# Fitting an antibody to a KOW domain-containing protein

How does an antibody grip a surface where acidic and basic side chains lie among alanines, prolines and loop backbone? That is the chemical problem posed by this site on a KOW domain-containing protein from Streptomyces. Every structure and effect on binding described here comes from a computational prediction, not a measurement.

Target: MSKNPGAAEPDHVPHTQEIGELRAGQRVTVTGKDTRGYSVTRTGRILAAPRKVMAQDWGKRVKRWRLHVSDEPDAMPAHSNSVATPLNATAELLPDA

Starting antibody Fv: VH: QVQLVQSGGGVVQPGRSLKLSCLASGYTFTDHAMNWVKQRPGRGLEWIGRINPKSGRTHYNQDFKDRFTISRDKSKNTLYLQMNSLRPEDTAVYYCARTLVTWLADWGQGTLVTVSS VL: DIQMTQSPSTLSASVGDRVTITCKASENIEDVLSWYQQKPGKAPKLLIYGASRLHTGVPSRFSGSGSGTDFTLTISSLQPDDFATYYCGQGYSNAITFGQGTKVEVK

Residues are numbered sequentially along each chain, without an antibody numbering scheme. Each round modifies the best design so far, the incumbent, and is compared with it.

## The heavy chain and the target's acidic loop

Problem 1. Three heavy-chain replacements come together: aspartate 31 to proline, threonine 99 to serine and leucine 100 to lysine. Asp31 and Thr99 graze target Pro73, while Leu100 has no lasting contact. What happens?

Solution. The variant scores above the start and becomes the incumbent. Pro31 brushes target Asp71 and Pro73; Ser99 and Lys100 make no steady contact. Among other shifts, heavy-chain Ala33 settles against target Pro73, and heavy-chain Lys54 forms a salt bridge with target Glu72. The benefit may be indirect, and no single replacement can claim it.

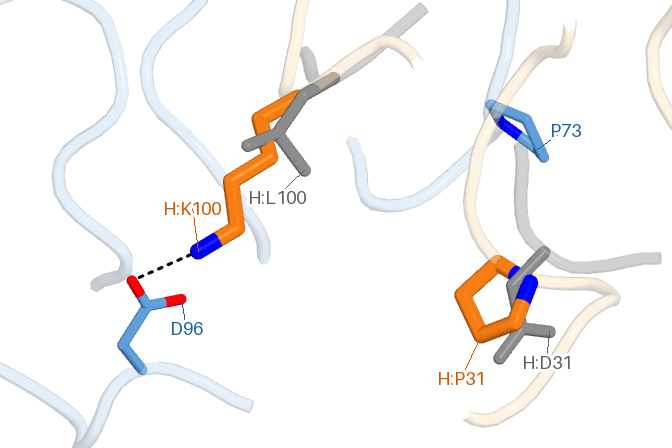
Heavy-chain aspartate 31 to proline and leucine 100 to lysine, with old side chains gray, new ones orange, and target Pro73 and Asp96 blue. Here and below, any dashes link polar atoms that lie close in one sampled model; the text follows the consensus of the predictions, so the two can differ.

Problem 2. Heavy-chain Asn52, in CDR-H2, lies against target Pro73 and Asp74 and hydrogen-bonds to the latter. How does asparagine 52 to tyrosine fare?

Solution. It scores far below the incumbent. No reliable pose emerges, but the ring is plausibly too bulky for this close polar contact.

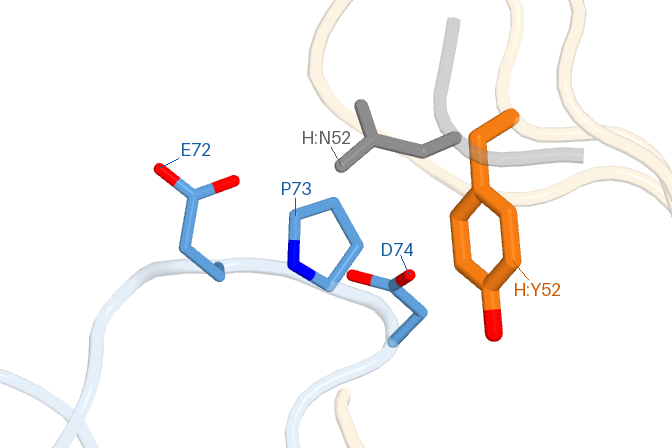
Heavy-chain asparagine 52 to tyrosine, with target Glu72, Pro73 and Asp74.

Problem 3. Heavy-chain Lys54 and Arg57 form salt bridges with target Glu72 and Asp74 respectively, and light-chain Arg53 hydrogen-bonds to target Ala24's backbone. What follows from lysine 54 to asparagine, arginine 57 to tyrosine and arginine 53 to tryptophan?

Solution. Together they score far below the incumbent, and the complex cannot be placed with confidence. Losing several polar contacts at once is a possible cause.

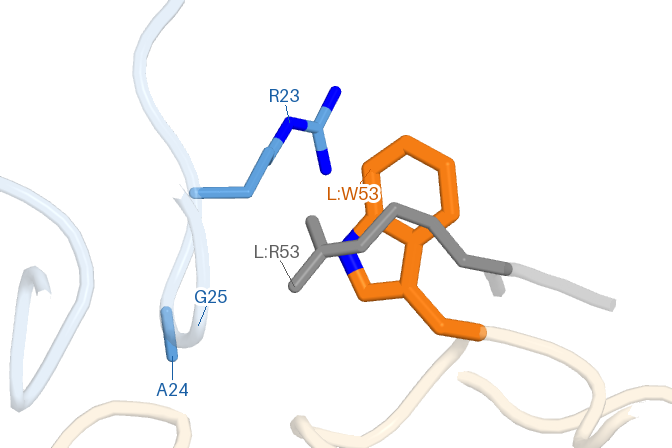
Light-chain arginine 53 to tryptophan, with target Arg23, Ala24 and Gly25.

Problem 4. Heavy-chain Ala33, in CDR-H1, rests on target Pro73. What does alanine 33 to tryptophan do?

Solution. The result scores far below the incumbent and lacks a dependable pose. A space that suits a methyl group probably cannot hold an indole.

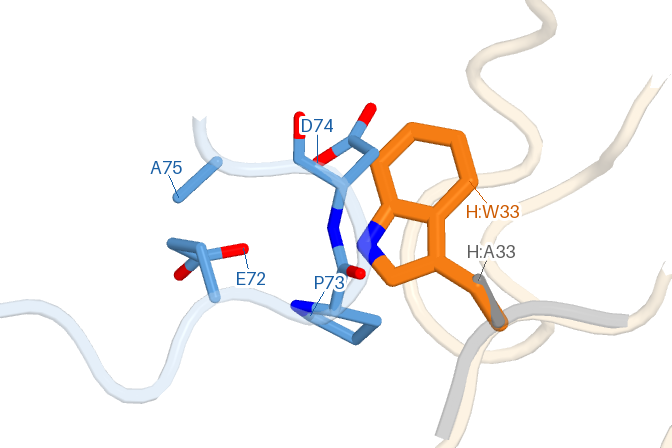
Heavy-chain alanine 33 to tryptophan, laid onto the earlier pose, with target Glu72, Pro73, Asp74 and Ala75.

Problem 5. Heavy-chain Arg50 only skims target Asp74 and Met76. How does arginine 50 to methionine compare?

Solution. Methionine scores above the incumbent and is kept. It packs against target Asp74, as heavy-chain His59 now does too. A slimmer, neutral side chain may fit better than a charge that had no steady partner.

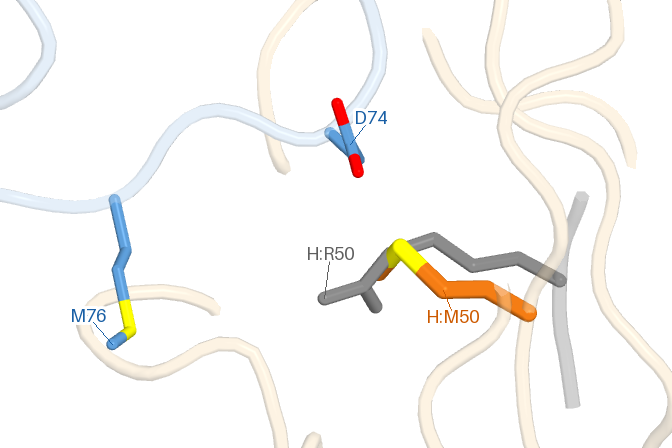
Heavy-chain arginine 50 to methionine, with target Asp74 and Met76.

## The light-chain loops

Problem 6. Light-chain Asn28, in CDR-L1, lightly touches target Arg51. What comes of asparagine 28 to threonine?

Solution. This variant scores below the incumbent. Thr28 has no steady contact, and light-chain Arg53 loses its hydrogen bond to target Ala24, suggesting a shift in how the light chain sits.

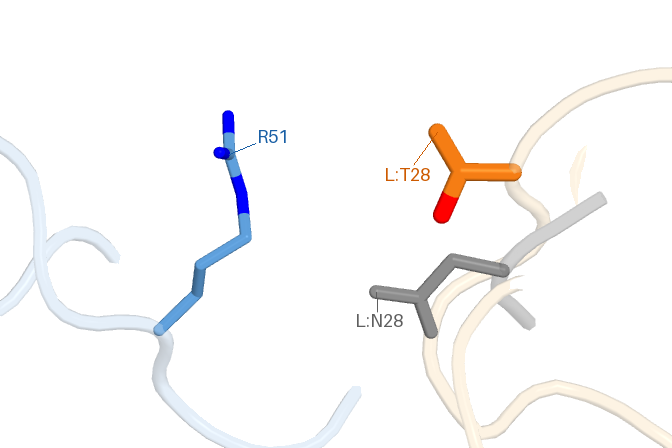
Light-chain asparagine 28 to threonine, with target Arg51.

Problem 7. Light-chain Asn94, in CDR-L3, hydrogen-bonds to the backbone of target Asp74 and leans on target Met76. What about asparagine 94 to isoleucine?

Solution. It scores below the incumbent. Isoleucine packs against both residues, but that apparently fails to repay the lost hydrogen bond.

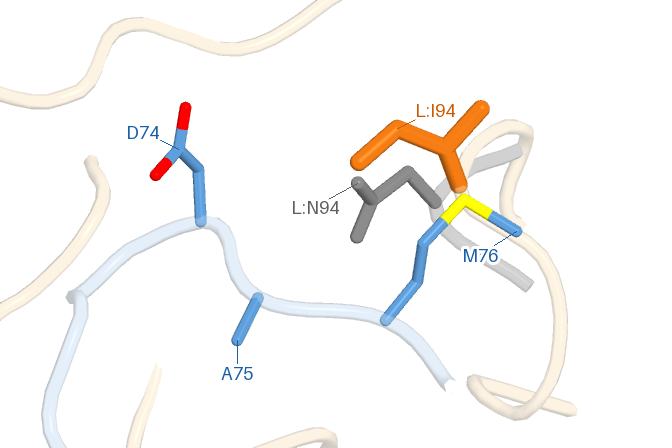
Light-chain asparagine 94 to isoleucine, with target Asp74, Ala75 and Met76.

Problem 8. Light-chain Asp31 sits against target Ala24 and Ala49, hydrogen-bonding to their backbones. How does aspartate 31 to threonine fare?

Solution. Threonine scores far below the incumbent. It merely grazes target Ala48 and Ala49, and light-chain Glu30 and Val32 lose their packing against Ala48. The carboxylate probably anchors the loop to the target's backbone in a way a hydroxyl cannot.

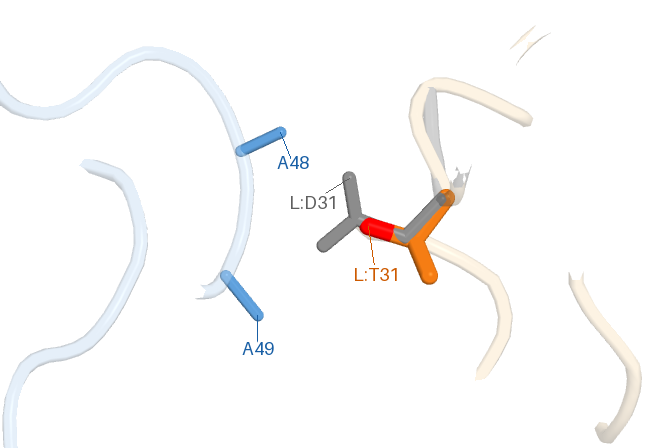
Light-chain aspartate 31 to threonine, with the old binder laid onto the new pose beside target Ala48 and Ala49.

## Polar contacts on both chains

Problem 9. Heavy-chain Asn52 now hydrogen-bonds to target Glu72 and Asp74. What is the effect of asparagine 52 to aspartate?

Solution. The design scores far below the incumbent. Packing against target Pro73 and Asp74 survives, but a hydrogen-bond donor has become a negative charge beside the target's carboxylates. Repulsion is the likely penalty.

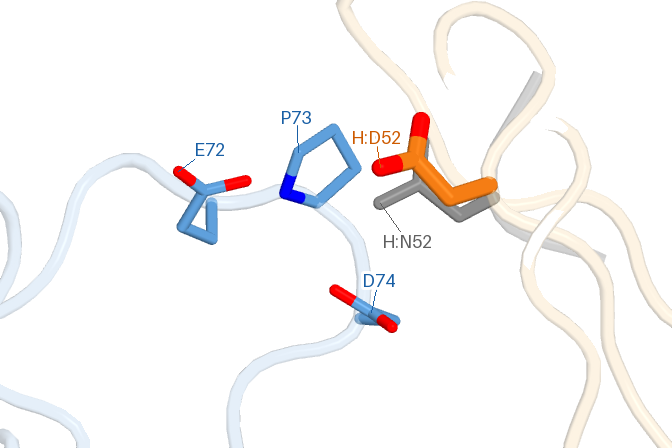
Heavy-chain asparagine 52 to aspartate, with target Glu72, Pro73 and Asp74.

Problem 10. Light-chain Tyr92 lies against target Ala48 and Pro77 and hydrogen-bonds to target Arg51. Where does tyrosine 92 to phenylalanine land?

Solution. It scores below the incumbent. The ring keeps Pro77 but loses Ala48 and the bond to Arg51, so the hydroxyl appears to help position it.

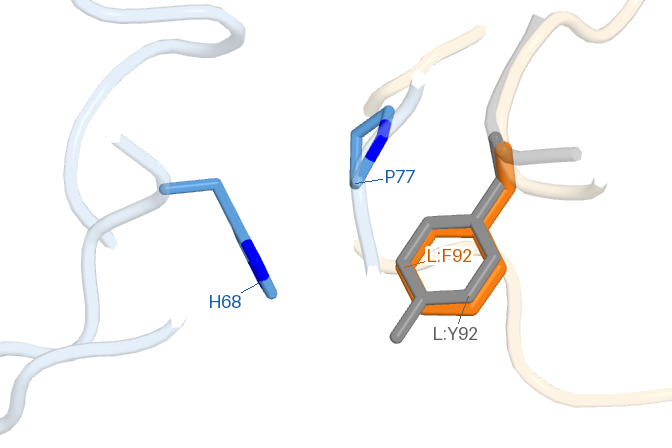
Light-chain tyrosine 92 to phenylalanine, with the old binder laid onto the new pose beside target His68 and Pro77.

Problem 11. Heavy-chain asparagine 52 to arginine and histidine 59 to tyrosine accompany light-chain aspartate 31 to histidine. Asn52 hydrogen-bonds to target Glu72 and Asp74, His59 to target Asp74, and Asp31 to target Ala24 and Ala49. What results?

Solution. The combination scores far below the incumbent, with no trustworthy pose. Larger side chains may disrupt both polar patches, though their separate effects are unknown.

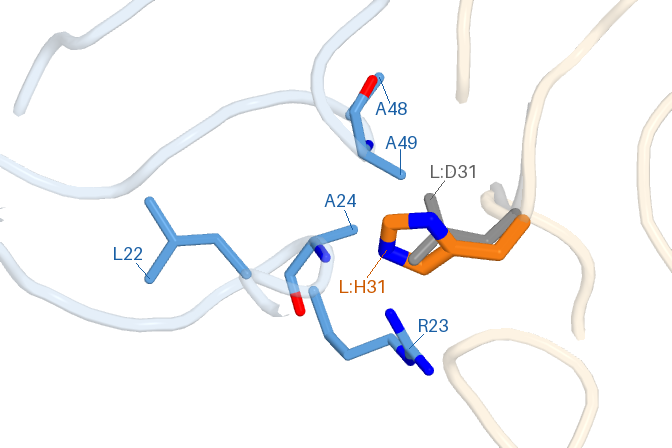
Light-chain aspartate 31 to histidine, laid onto the earlier pose, with target Leu22, Arg23, Ala24, Ala48 and Ala49.

## Around target Met76 and Pro77

Problem 12. Light-chain Ala95, in CDR-L3, has no steady contact with the target. What does alanine 95 to proline do?

Solution. Proline scores above the incumbent and is carried forward. It makes no steady contact either, but light-chain Ile96 takes over from Asn94 in packing against target Met76, while heavy-chain Lys54 loses its salt bridge. Proline's restricted backbone may favor a useful loop shape.

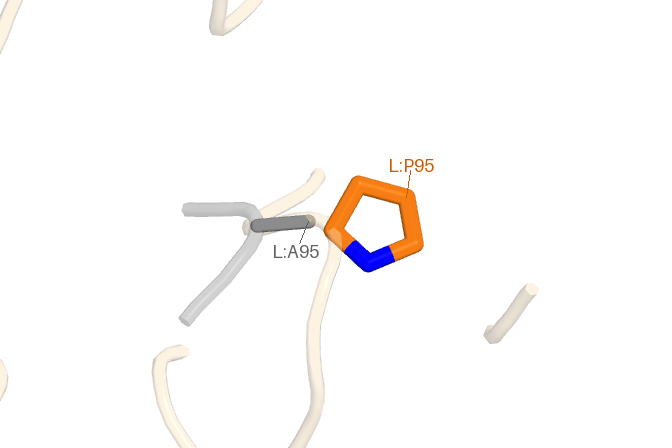
Light-chain alanine 95 to proline, with no target residue near enough to draw.

Problem 13. Light-chain Ser93 brushes target Met76. How does serine 93 to threonine compare?

Solution. The two score about level, so the incumbent stays. Threonine touches Met76 just as lightly, its extra methyl seemingly unused.

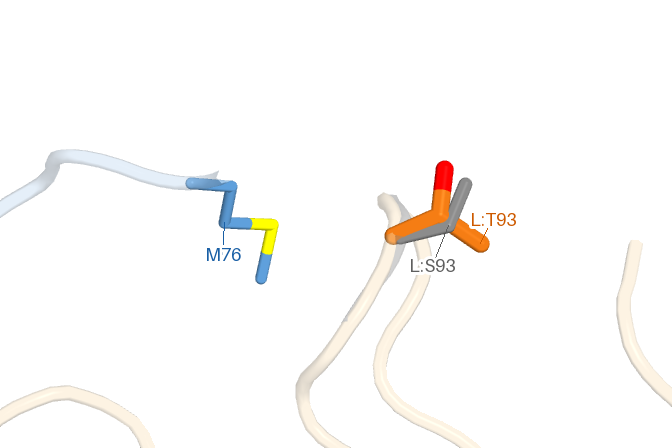
Light-chain serine 93 to threonine, with target Met76.

Problem 14. Light-chain Tyr92 still contacts target Ala48, Arg51 and Pro77. What follows from tyrosine 92 to glutamate?

Solution. Glutamate scores below the incumbent. It only skims those residues and target Met76, forming no salt bridge with Arg51. Opposite charge seems a poor substitute for the ring and its hydroxyl.

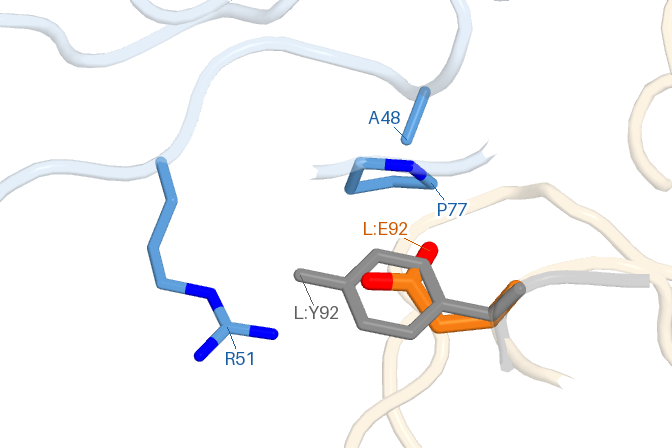
Light-chain tyrosine 92 to glutamate, with target Ala48, Arg51 and Pro77.

Problem 15. Light-chain Val32 rests on target Ala48. What about valine 32 to isoleucine?

Solution. It scores roughly even with the incumbent, which stands. Isoleucine also reaches target Pro77, but light-chain Asp31 and Arg53 lose their hydrogen bonds to target Ala24. Gains and losses may cancel.

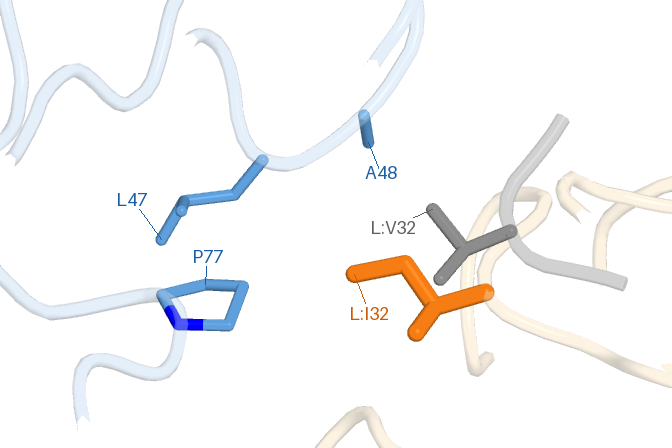
Light-chain valine 32 to isoleucine, with target Leu47, Ala48 and Pro77.

## Across CDR-H2, CDR-L3 and CDR-H3

Problem 16. Heavy-chain Arg57 forms a salt bridge with target Asp74. How does arginine 57 to isoleucine fare?

Solution. The variant scores about the same and is not adopted. Isoleucine hardly reaches Asp74, while heavy-chain Thr102 gains packing against target Met76. Either the bridge contributes little or the new contact offsets its loss.

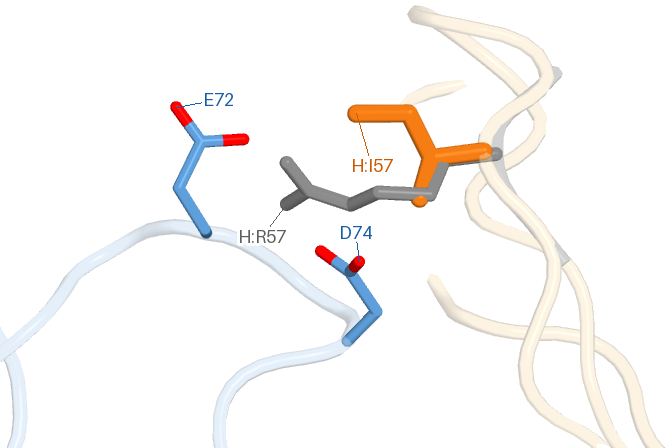
Heavy-chain arginine 57 to isoleucine, with target Glu72 and Asp74.

Problem 17. Light-chain Ser93 remains in glancing contact with target Met76. What comes of serine 93 to tyrosine?

Solution. Tyrosine scores on a par with the incumbent, so serine stays. Even this large ring only grazes Met76, suggesting a position with room to spare.

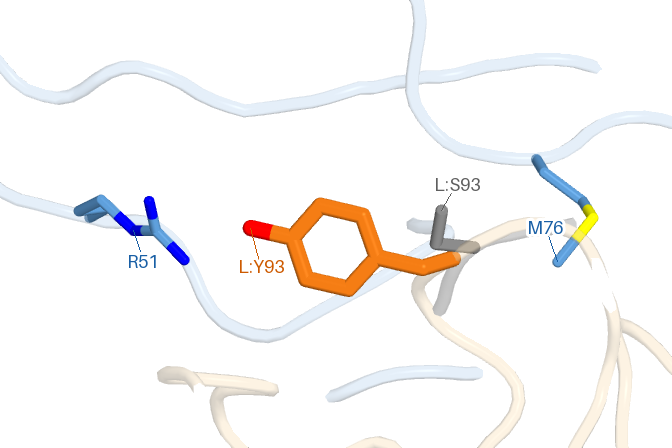
Light-chain serine 93 to tyrosine, with target Arg51 and Met76.

Problem 18. Heavy-chain serine 99 to threonine and tryptophan 103 to arginine join light-chain asparagine 94 to serine. Ser99 has no steady contact, Trp103 lies against target Ala24, and Asn94 brushes target Met76. What happens?

Solution. The set scores below the incumbent. Ser94 packs against Met76, but neither Thr99 nor Arg103 holds a contact, and light-chain Asp31 loses its hydrogen bond to Ala24. Losing the tryptophan's packing is a plausible cause, though this round does not isolate it.

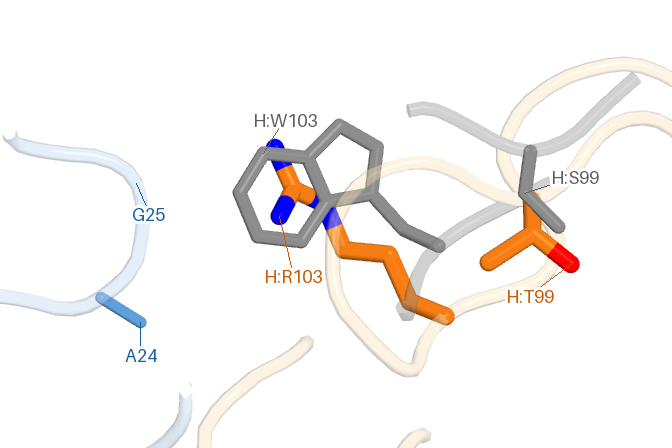
Heavy-chain tryptophan 103 to arginine and serine 99 to threonine, with target Ala24 and Gly25.

## The whole interface

The best design is the incumbent from round 12, which scores far above the start and has a confidently predicted interface. It carries heavy-chain aspartate 31 to proline, arginine 50 to methionine, threonine 99 to serine and leucine 100 to lysine, plus light-chain alanine 95 to proline.

Final design: VH: QVQLVQSGGGVVQPGRSLKLSCLASGYTFTPHAMNWVKQRPGRGLEWIGMINPKSGRTHYNQDFKDRFTISRDKSKNTLYLQMNSLRPEDTAVYYCARSKVTWLADWGQGTLVTVSS VL: DIQMTQSPSTLSASVGDRVTITCKASENIEDVLSWYQQKPGKAPKLLIYGASRLHTGVPSRFSGSGSGTDFTLTISSLQPDDFATYYCGQGYSNPITFGQGTKVEVK

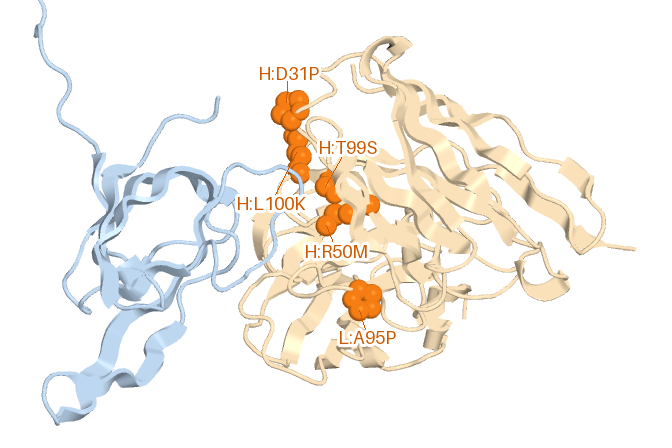
The final complex, with the target pale blue, the binder pale orange and side chains that differ from the start as orange spheres.

At the target's Glu72–Asp74 loop, the predictions favor a compact heavy-chain surface: small Ala33, neutral Met50 and the hydrogen-bonding amide of Asn52, with His59 alongside. On the light chain, they favor Asp31's carboxylate against the backbone of target Ala24 and Ala49, Tyr92's ring and hydroxyl among target Ala48, Arg51 and Pro77, and Asn28 near target Arg51. Light-chain Pro95 is preferred, perhaps for loop shape, while light-chain positions 32 and 93 and heavy-chain position 57 tolerate the replacements tried.

The predictions argue against bulky rings at heavy-chain positions 33 and 52, negative charge at 52, isoleucine at light-chain position 94, and giving up light-chain Asp31 or Tyr92.